Our target was the MMS19 nucleotide excision repair protein from Eurotiomycetes.

Target sequence: MASSDTRDYILAVESNKDGALQIAQDTAKKLQARQTTLIEVVQSLGEYINDEDDKIRARAVSYLTAIISSLPPTFLSRQQIDVLCDFLCARIEDGGAIEGLSNLQSLDRFTNNMAQAVVKAVIDHFSDLQSRTQGARYKVLQLLNEMMQNHRKGKQIASATWEISRWWELQQWLEGRKTPETSC

Starting minibinder: MSEFEGLSEEERRKKIEELKDKAMVQYLRLLKGLLSESEEEKEEARRRNGEAYREIVEELSELFGSREKALEFLREVQREMQRGFYSSQ

Modelled complex:
């Protein structure tokens, strides 16, 4: 049953990482064998994904991320990838979500439209000083760089990144020409 | 007088990390503005980023006692934020 596998993963993942990984790999095999469905797996997270404890939420998200990484690159349909991207973006603050998006963006059926949607959602969420630790923003920036490497042709994001590099070089040059601060 | 004089070593580290985080936020804000279809919004994002950049340089300069060290630090922050991008160009 999908709900018992999810509970077993969440209980195991902190103390028995190899056993937890095996559970995620077995779930990926069940998906491929049509012994369960993606909808059933996602529904089984419901109890844990809304937990008040961010560690429990992170475990739930990490289960989904581990399943995604265990599936063949051609298994998930475009529609399934889109739904998973929406799910992970809604939970981008929870541990494992950024890694899950990294796994999805490497898949053959991940489209440029999905990339633009994910990038927009992530940028809108993390451009606020109140929302994040520095570590989370660093992970977001790493995801954006991965997506630019993998989806660069014709993408506005790569062009904007090049412009930022040149803009910051200009700012560096301008600030380097100023007289040193004469604080008292 | 520098507002950072008298800070403990731990307090200085915290302030430097806060300024690094501000730089990351400004990077994302500039990226957001540059992705706009509006040239007016792009120019506003550039202007705001320049102002924020100057402010961050000033604060880091006081913390390090050197503008050159502040700029070197921000160059490293930029390198971290764009890790991997340059290797494919």
């Amino acid at each position: 049953m999908a709900s018992s596998d999810t509970r077993d993963y969440i209980l195991a993942v902190e103390s028995n990482k190899d056993g937890a990984l095996q559970i995620a790999q077995d779930t990926a095999k069940k998906l491929q064998a049509r012994q369960t469905t993606l909808i059933e797996v996602v529904q089984s997270l419901g109890e844990y994904i809304n937990d008040e404890d961010d560690k429990i939420r992170a475990r739930a998200v990490s289960y989904l991320t581990a399943i995604i990484s265990s599936l063949p690159p051609t298994f998930l349909s475009r529609q399934q990838i889109d739904v998973l991207c929406d799910f992970l973006c809604a939970r981008i603050e929870d541990g494992g979500a950024i890694e899950g998006l990294s796994n999805l963006q490497s898949l053959d059926r991940f489209t440029n439209n999905m990339a633009q949607a994910v990038v927009k959602a992530v940028i809108d969420h993390f451009s606020d000083l109140q929302s994040r630790t520095q570590g989370a923003r660093y992970k977001v920036l790493q995801l954006l760089n991965e997506m630019m490497q993998n989806h660069r042709k014709g993408k506005q994001i790569a062009s904007a990144t090049w412009e930022i590099s040149r803009w910051w070089e200009l700012q560096q040059w301008l600030e380097g020409r100023k007289t040193p601060e004469t604080s008292c | 007088m520098s507002e950072f004089e008298g800070l403990s070593e731990e307090e200085r580290r915290k302030k430097i990390e806060e300024l690094k985080d501000k730089a990351m936020v400004q990077y994302l804000r500039l990226l957001k503005g540059l992705l706009s279809e509006s040239e007016e919004e792009k120019e506003e994002a550039r202007r705001r980023n320049g102002e924020a950049y100057r402010e961050i340089v000033e604060e880091l300069s006081e913390l390090f006692g050197s503008r050159e060290k502040a700029l070197e630090f921000l160059r490293e922050v930029q390198r971290e934020m764009q890790r991997g991008f340059y290797s494919s160009q």

Every structure here was computed, and every verdict on binding is a prediction from a modelled interface, not a measurement.

The first variant combined Y27M and F85I, and its predicted binding fell far below that of the starting design, our initial parent sequence. The binder's Y27 had rested against the target's I164 and W168, and its F85 against the target's T161. With both rings gone, the binder could not be placed reliably. Lost aromatic packing was a likely cause, though either mutation could have been responsible.

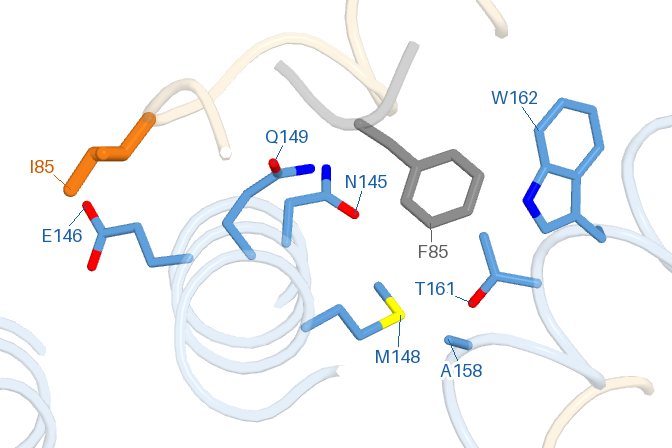
F85I laid onto the parent's pose near target M148, T161 and W162, with the old side chain gray, the new one orange and target residues blue. Throughout, dashed lines are the polar contacts of just the one model drawn; a bond that most other predictions lack is treated as absent in the text.

Once Y27V and Y53S were made, the predicted interaction was severely undermined. On the binder's second helix, Y53 had lain against target W168, Q171, Q172 and E175, hydrogen bonding to Q172. Valine and serine were probably too small to stand in for the two tyrosines, and again no dependable pose emerged.

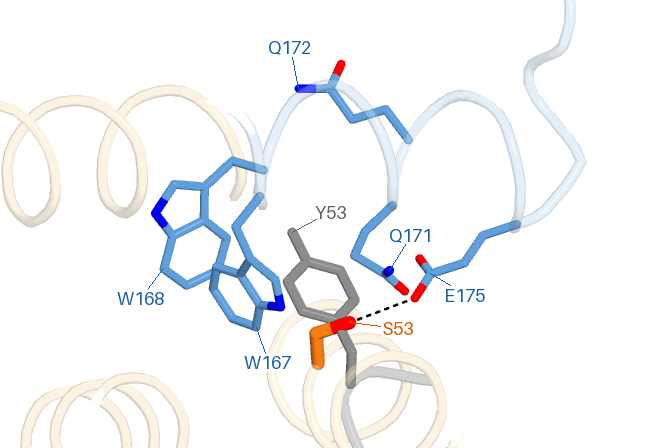
Y53S beside target W168, Q171, Q172 and E175.

Our model estimated that L34F left binding about the same. Phenylalanine touched target A160, E163 and I164, just as leucine had, while other contacts came and went. We kept the parent sequence.

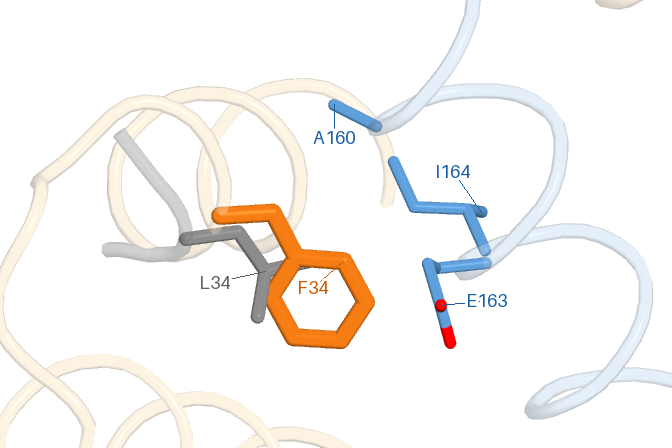
L34F with target A160, E163 and I164.

Bearing Q82F, the binder was predicted to bind less strongly. Glutamine had only grazed the target, whereas the ring settled against target T161, I164 and S165. Elsewhere, despite some gains, binder Y27, L28 and R46 lost their packing on target W168, L141 and W167, respectively. The added bulk may have shifted the binder.

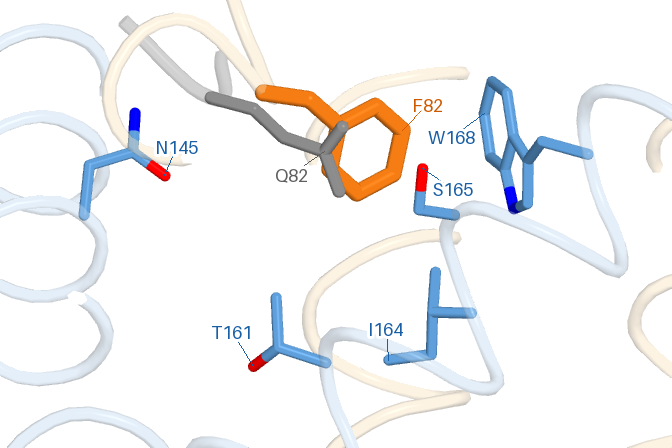
Q82F near target T161, I164 and S165.

The R67L variant underperformed the parent sequence in predicted binding. Arginine, on the binder's third helix, had formed a salt bridge with target E175 and leaned on target K178. Leucine, shorter and uncharged, hardly reached E175, which suggested that the charge pair mattered.

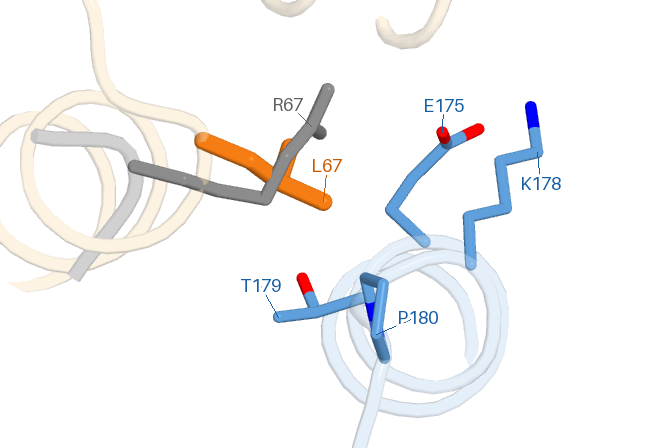
R67L with target E175 and K178.

Once L28F was made, the modelled interaction was strengthened. Leucine, on the binder's first helix, had touched target F126 and L141. Phenylalanine kept both, reached target R137 and V140, and added a backbone hydrogen bond to target S127. The larger ring probably filled this mostly hydrophobic patch better. This variant became the parent sequence.

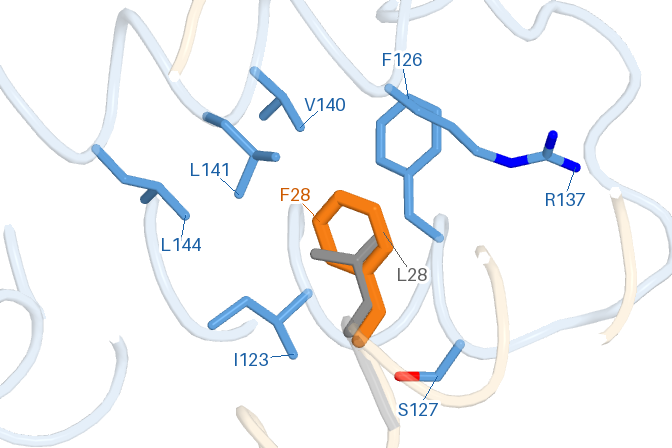
L28F among target F126, S127, R137, V140 and L141.

When L34F came up again, now alongside F28, our model estimated that it greatly diminished binding. Remember that it had been neutral before. The ring still met target A160, E163 and I164, so the contacts did not explain the drop. Tolerance for a mutation evidently depended on the rest of the binder.

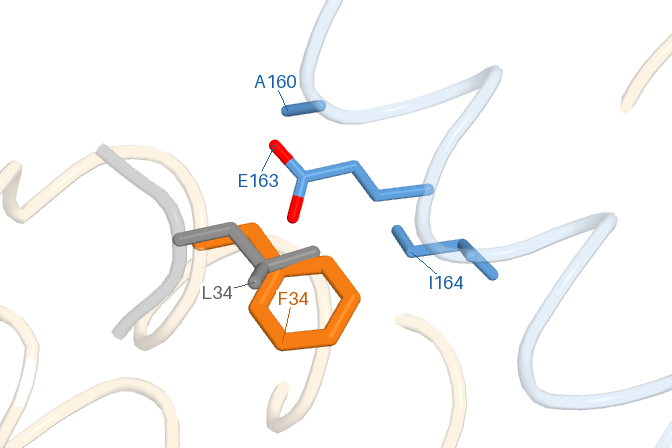
L34F against target A160, E163 and I164.

Bearing R46K and L74A, the binder was expected to bind less strongly. Lysine kept arginine's packing on target W167 but, in this variant, lost the salt bridge to target E163. Binder position 74 stayed marginal, although nearby L71 let go of target Q172. Either loss could have contributed.

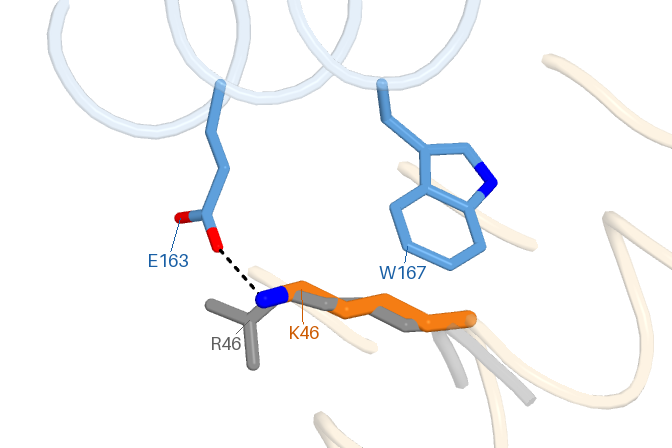
R46K with target E163 and W167.

The variant with L31Q and L34N fell far short of the parent sequence in predicted binding. Between them, these first-helix leucines had covered target I123, A160, E163 and I164. Polar amides presumably suited that largely greasy surface poorly, and the model found no convincing way to seat the binder.

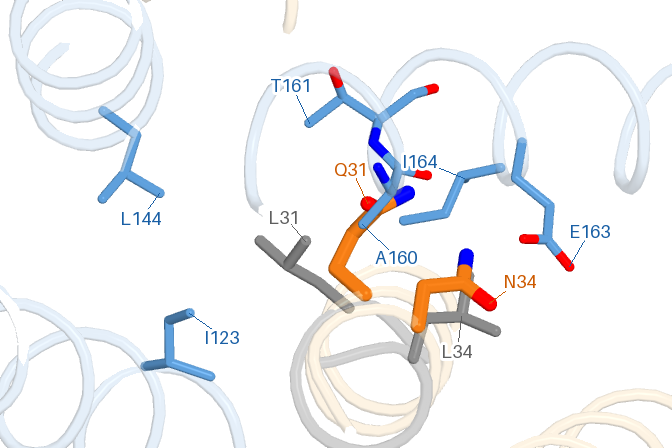
L31Q and L34N laid onto the parent's pose near target I123, A160 and I164.

Once R46K and R67M were made, the computed interaction was badly undermined. This time K46 kept both the salt bridge to target E163 and the packing on target W167. M67 still touched target K178 but could not pair with target E175. That echoed R67L, although the two mutations could not be separated here.

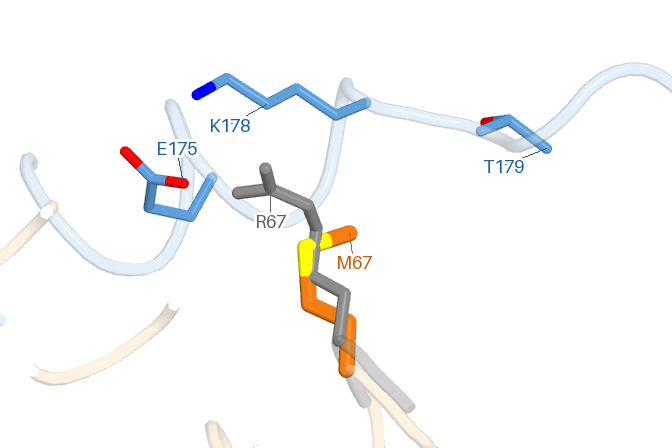
R67M beside target E175 and K178.

Our model estimated that L35K with G50A sharply diminished binding. Binder L35 had nestled against target Q156, I157 and A160, while G50 had only skimmed target W167 and Q171. Burying a charge or crowding in a methyl group might have been costly, but without a trustworthy pose we could not tell.

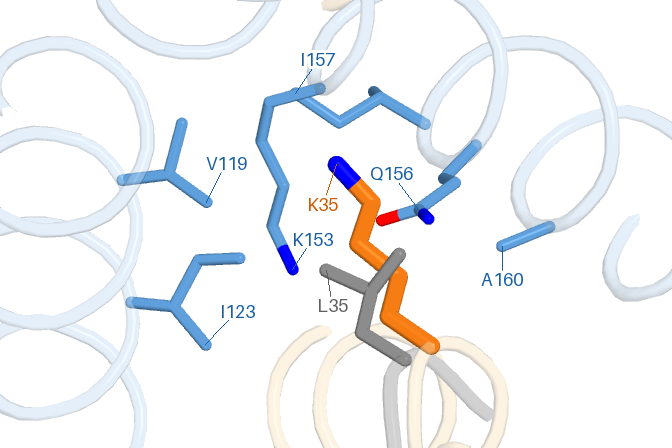
L35K laid onto the parent's pose near target Q156, I157 and A160.

Bearing R29K and G84P, the binder was predicted to bind more strongly. Lysine stayed against target S127, giving up arginine's hydrogen bond to its backbone. On the third helix, where glycine had made little contact, proline packed against target L141 and Q142 and formed a backbone hydrogen bond to target N145. Proline often disrupts helices, but here its ring may have supplied useful surface. Neither mutation was tested alone, and both entered the parent sequence.

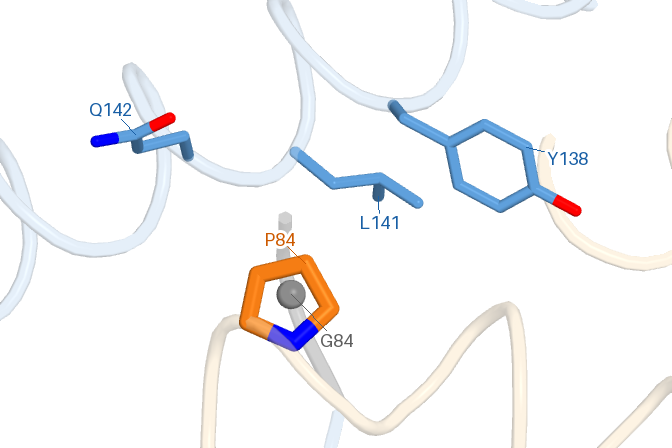
G84P with target Y138, L141 and Q142.

The variant carrying L31N and L35M substantially underperformed that new parent sequence in predicted binding. Binder L31 had sat against target I123 and I164, and L35 against target Q156, I157 and A160. Afterwards the pose was uncertain. Since methionine is still hydrophobic, suspicion fell on another polar residue at 31, though this variant did not isolate it.

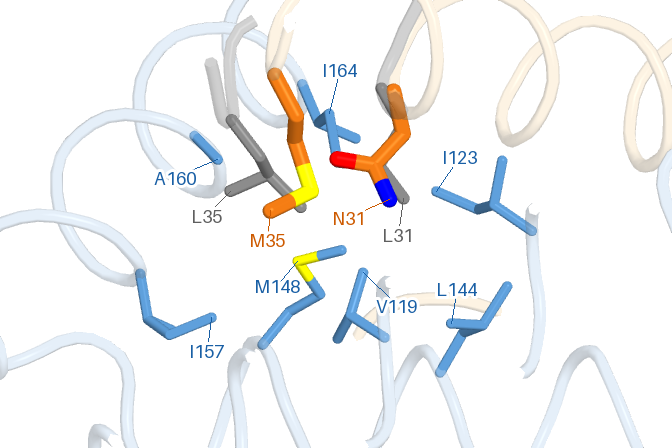
L31N and L35M near target I123, I157, A160 and I164.

Once F28Y and P84Y were made, the predicted interaction was greatly weakened. Y28 gained a hydrogen bond to the backbone of target R137 but lost the packing on target F126 and S127. Y84 touched target Y138 in place of L141, Q142 and N145. The new contacts apparently could not repay those losses, and either tyrosine might have been to blame.

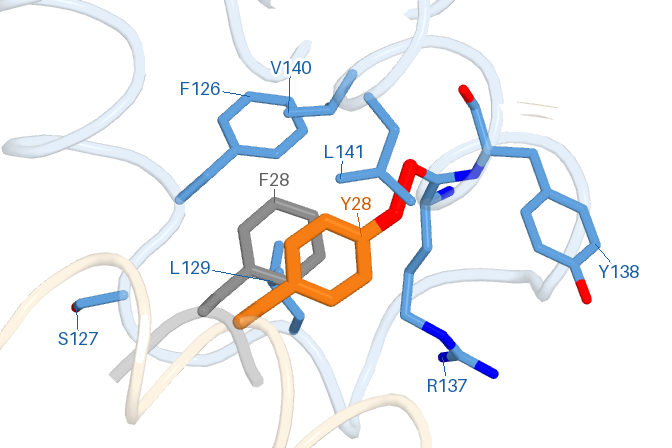
F28Y among target F126, S127, R137, V140 and L141.

Our model estimated that E17A did not appreciably change binding. In the starting design this glutamate had hydrogen bonded to target Q134, but by now it scarcely brushed it. Alanine made no lasting contact, so there had probably been little to lose. The parent sequence kept E17.

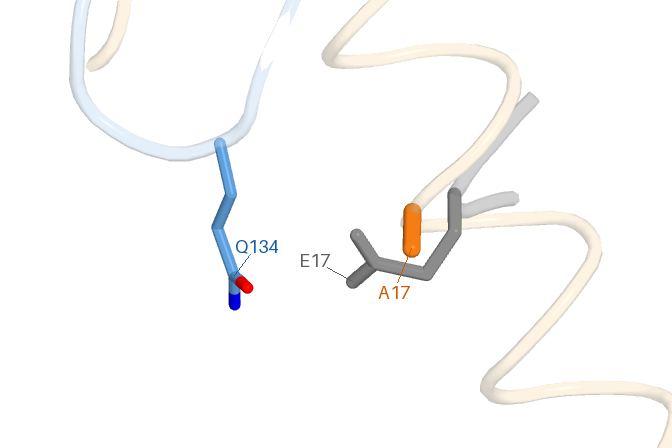
E17A near target Q134.

Bearing M24E and R46K, the binder was expected to bind more strongly. Methionine had lain against target Q134, R137 and Y138. Glutamate stayed against the latter two, adding a salt bridge to R137 and a hydrogen bond to Y138, while K46 held on to target E163 and W167. The new polar bonds were a plausible explanation, but M24E was never tested alone. Both mutations were carried into the parent sequence.

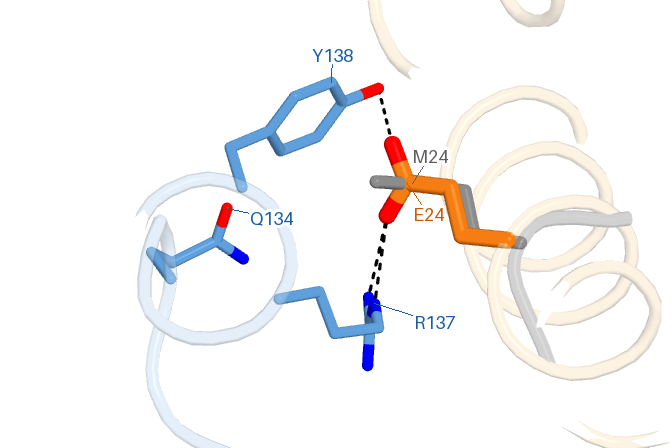
M24E with target Q134, R137 and Y138.

The N49S variant trailed the parent sequence in predicted binding. From the binder's second helix, asparagine had hydrogen bonded to both W167 and W168 of the target. Serine made neither bond and only grazed W167, so polarity without sufficient reach seemed not to be enough.

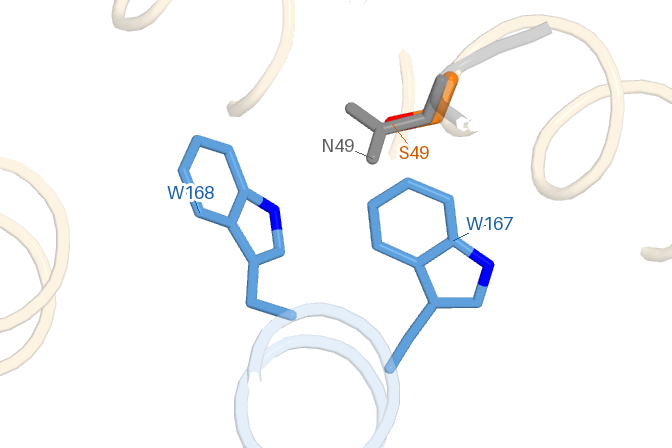
N49S beside target W167 and W168.

The best design overall therefore carried M24E, L28F, R29K, R46K and G84P. Its predicted binding was far better than that of the starting design, and its interface was modelled with confidence.

Final sequence: MSEFEGLSEEERRKKIEELKDKAEVQYFKLLKGLLSESEEEKEEAKRRNGEAYREIVEELSELFGSREKALEFLREVQREMQRPFYSSQ

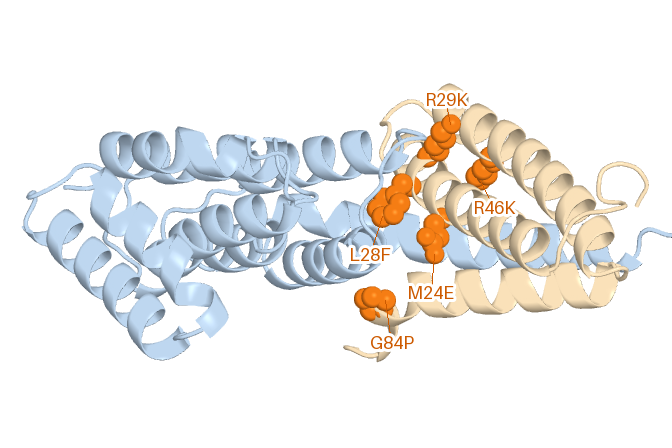
The whole final complex, with the target pale blue, the binder pale orange and the side chains that differ from the start as orange spheres.

So what did this target want from a binder? The predictions favored a hydrophobic face on the first helix, most clearly phenylalanine at 28 against target F126, V140 and L141. Beside it, binder Y27, L31, L34 and L35 covered the surface around target I123, I157, A160 and I164, while P84 and F85 added packing from the third helix. Most of those positions were tested only in pairs, so their individual shares remained uncertain.

Around that core, the predictions favored polar side chains able to reach a partner: asparagine at 49 for target W167 and W168, and arginine at 67 for target E175. The best design also offered glutamate at 24 to target R137 and Y138, a positive charge at 46 to target E163, and tyrosine at 53 to target Q172.

The predictions argued against shortening binder N49, removing the charge at 67, or placing phenylalanine at 82 or, with F28 present, at 34. From paired mutations, they also cautioned against shrinking the aromatics at 27, 53 and 85, putting tyrosines at 28 and 84, and introducing polar or charged side chains at 31, 34 and 35.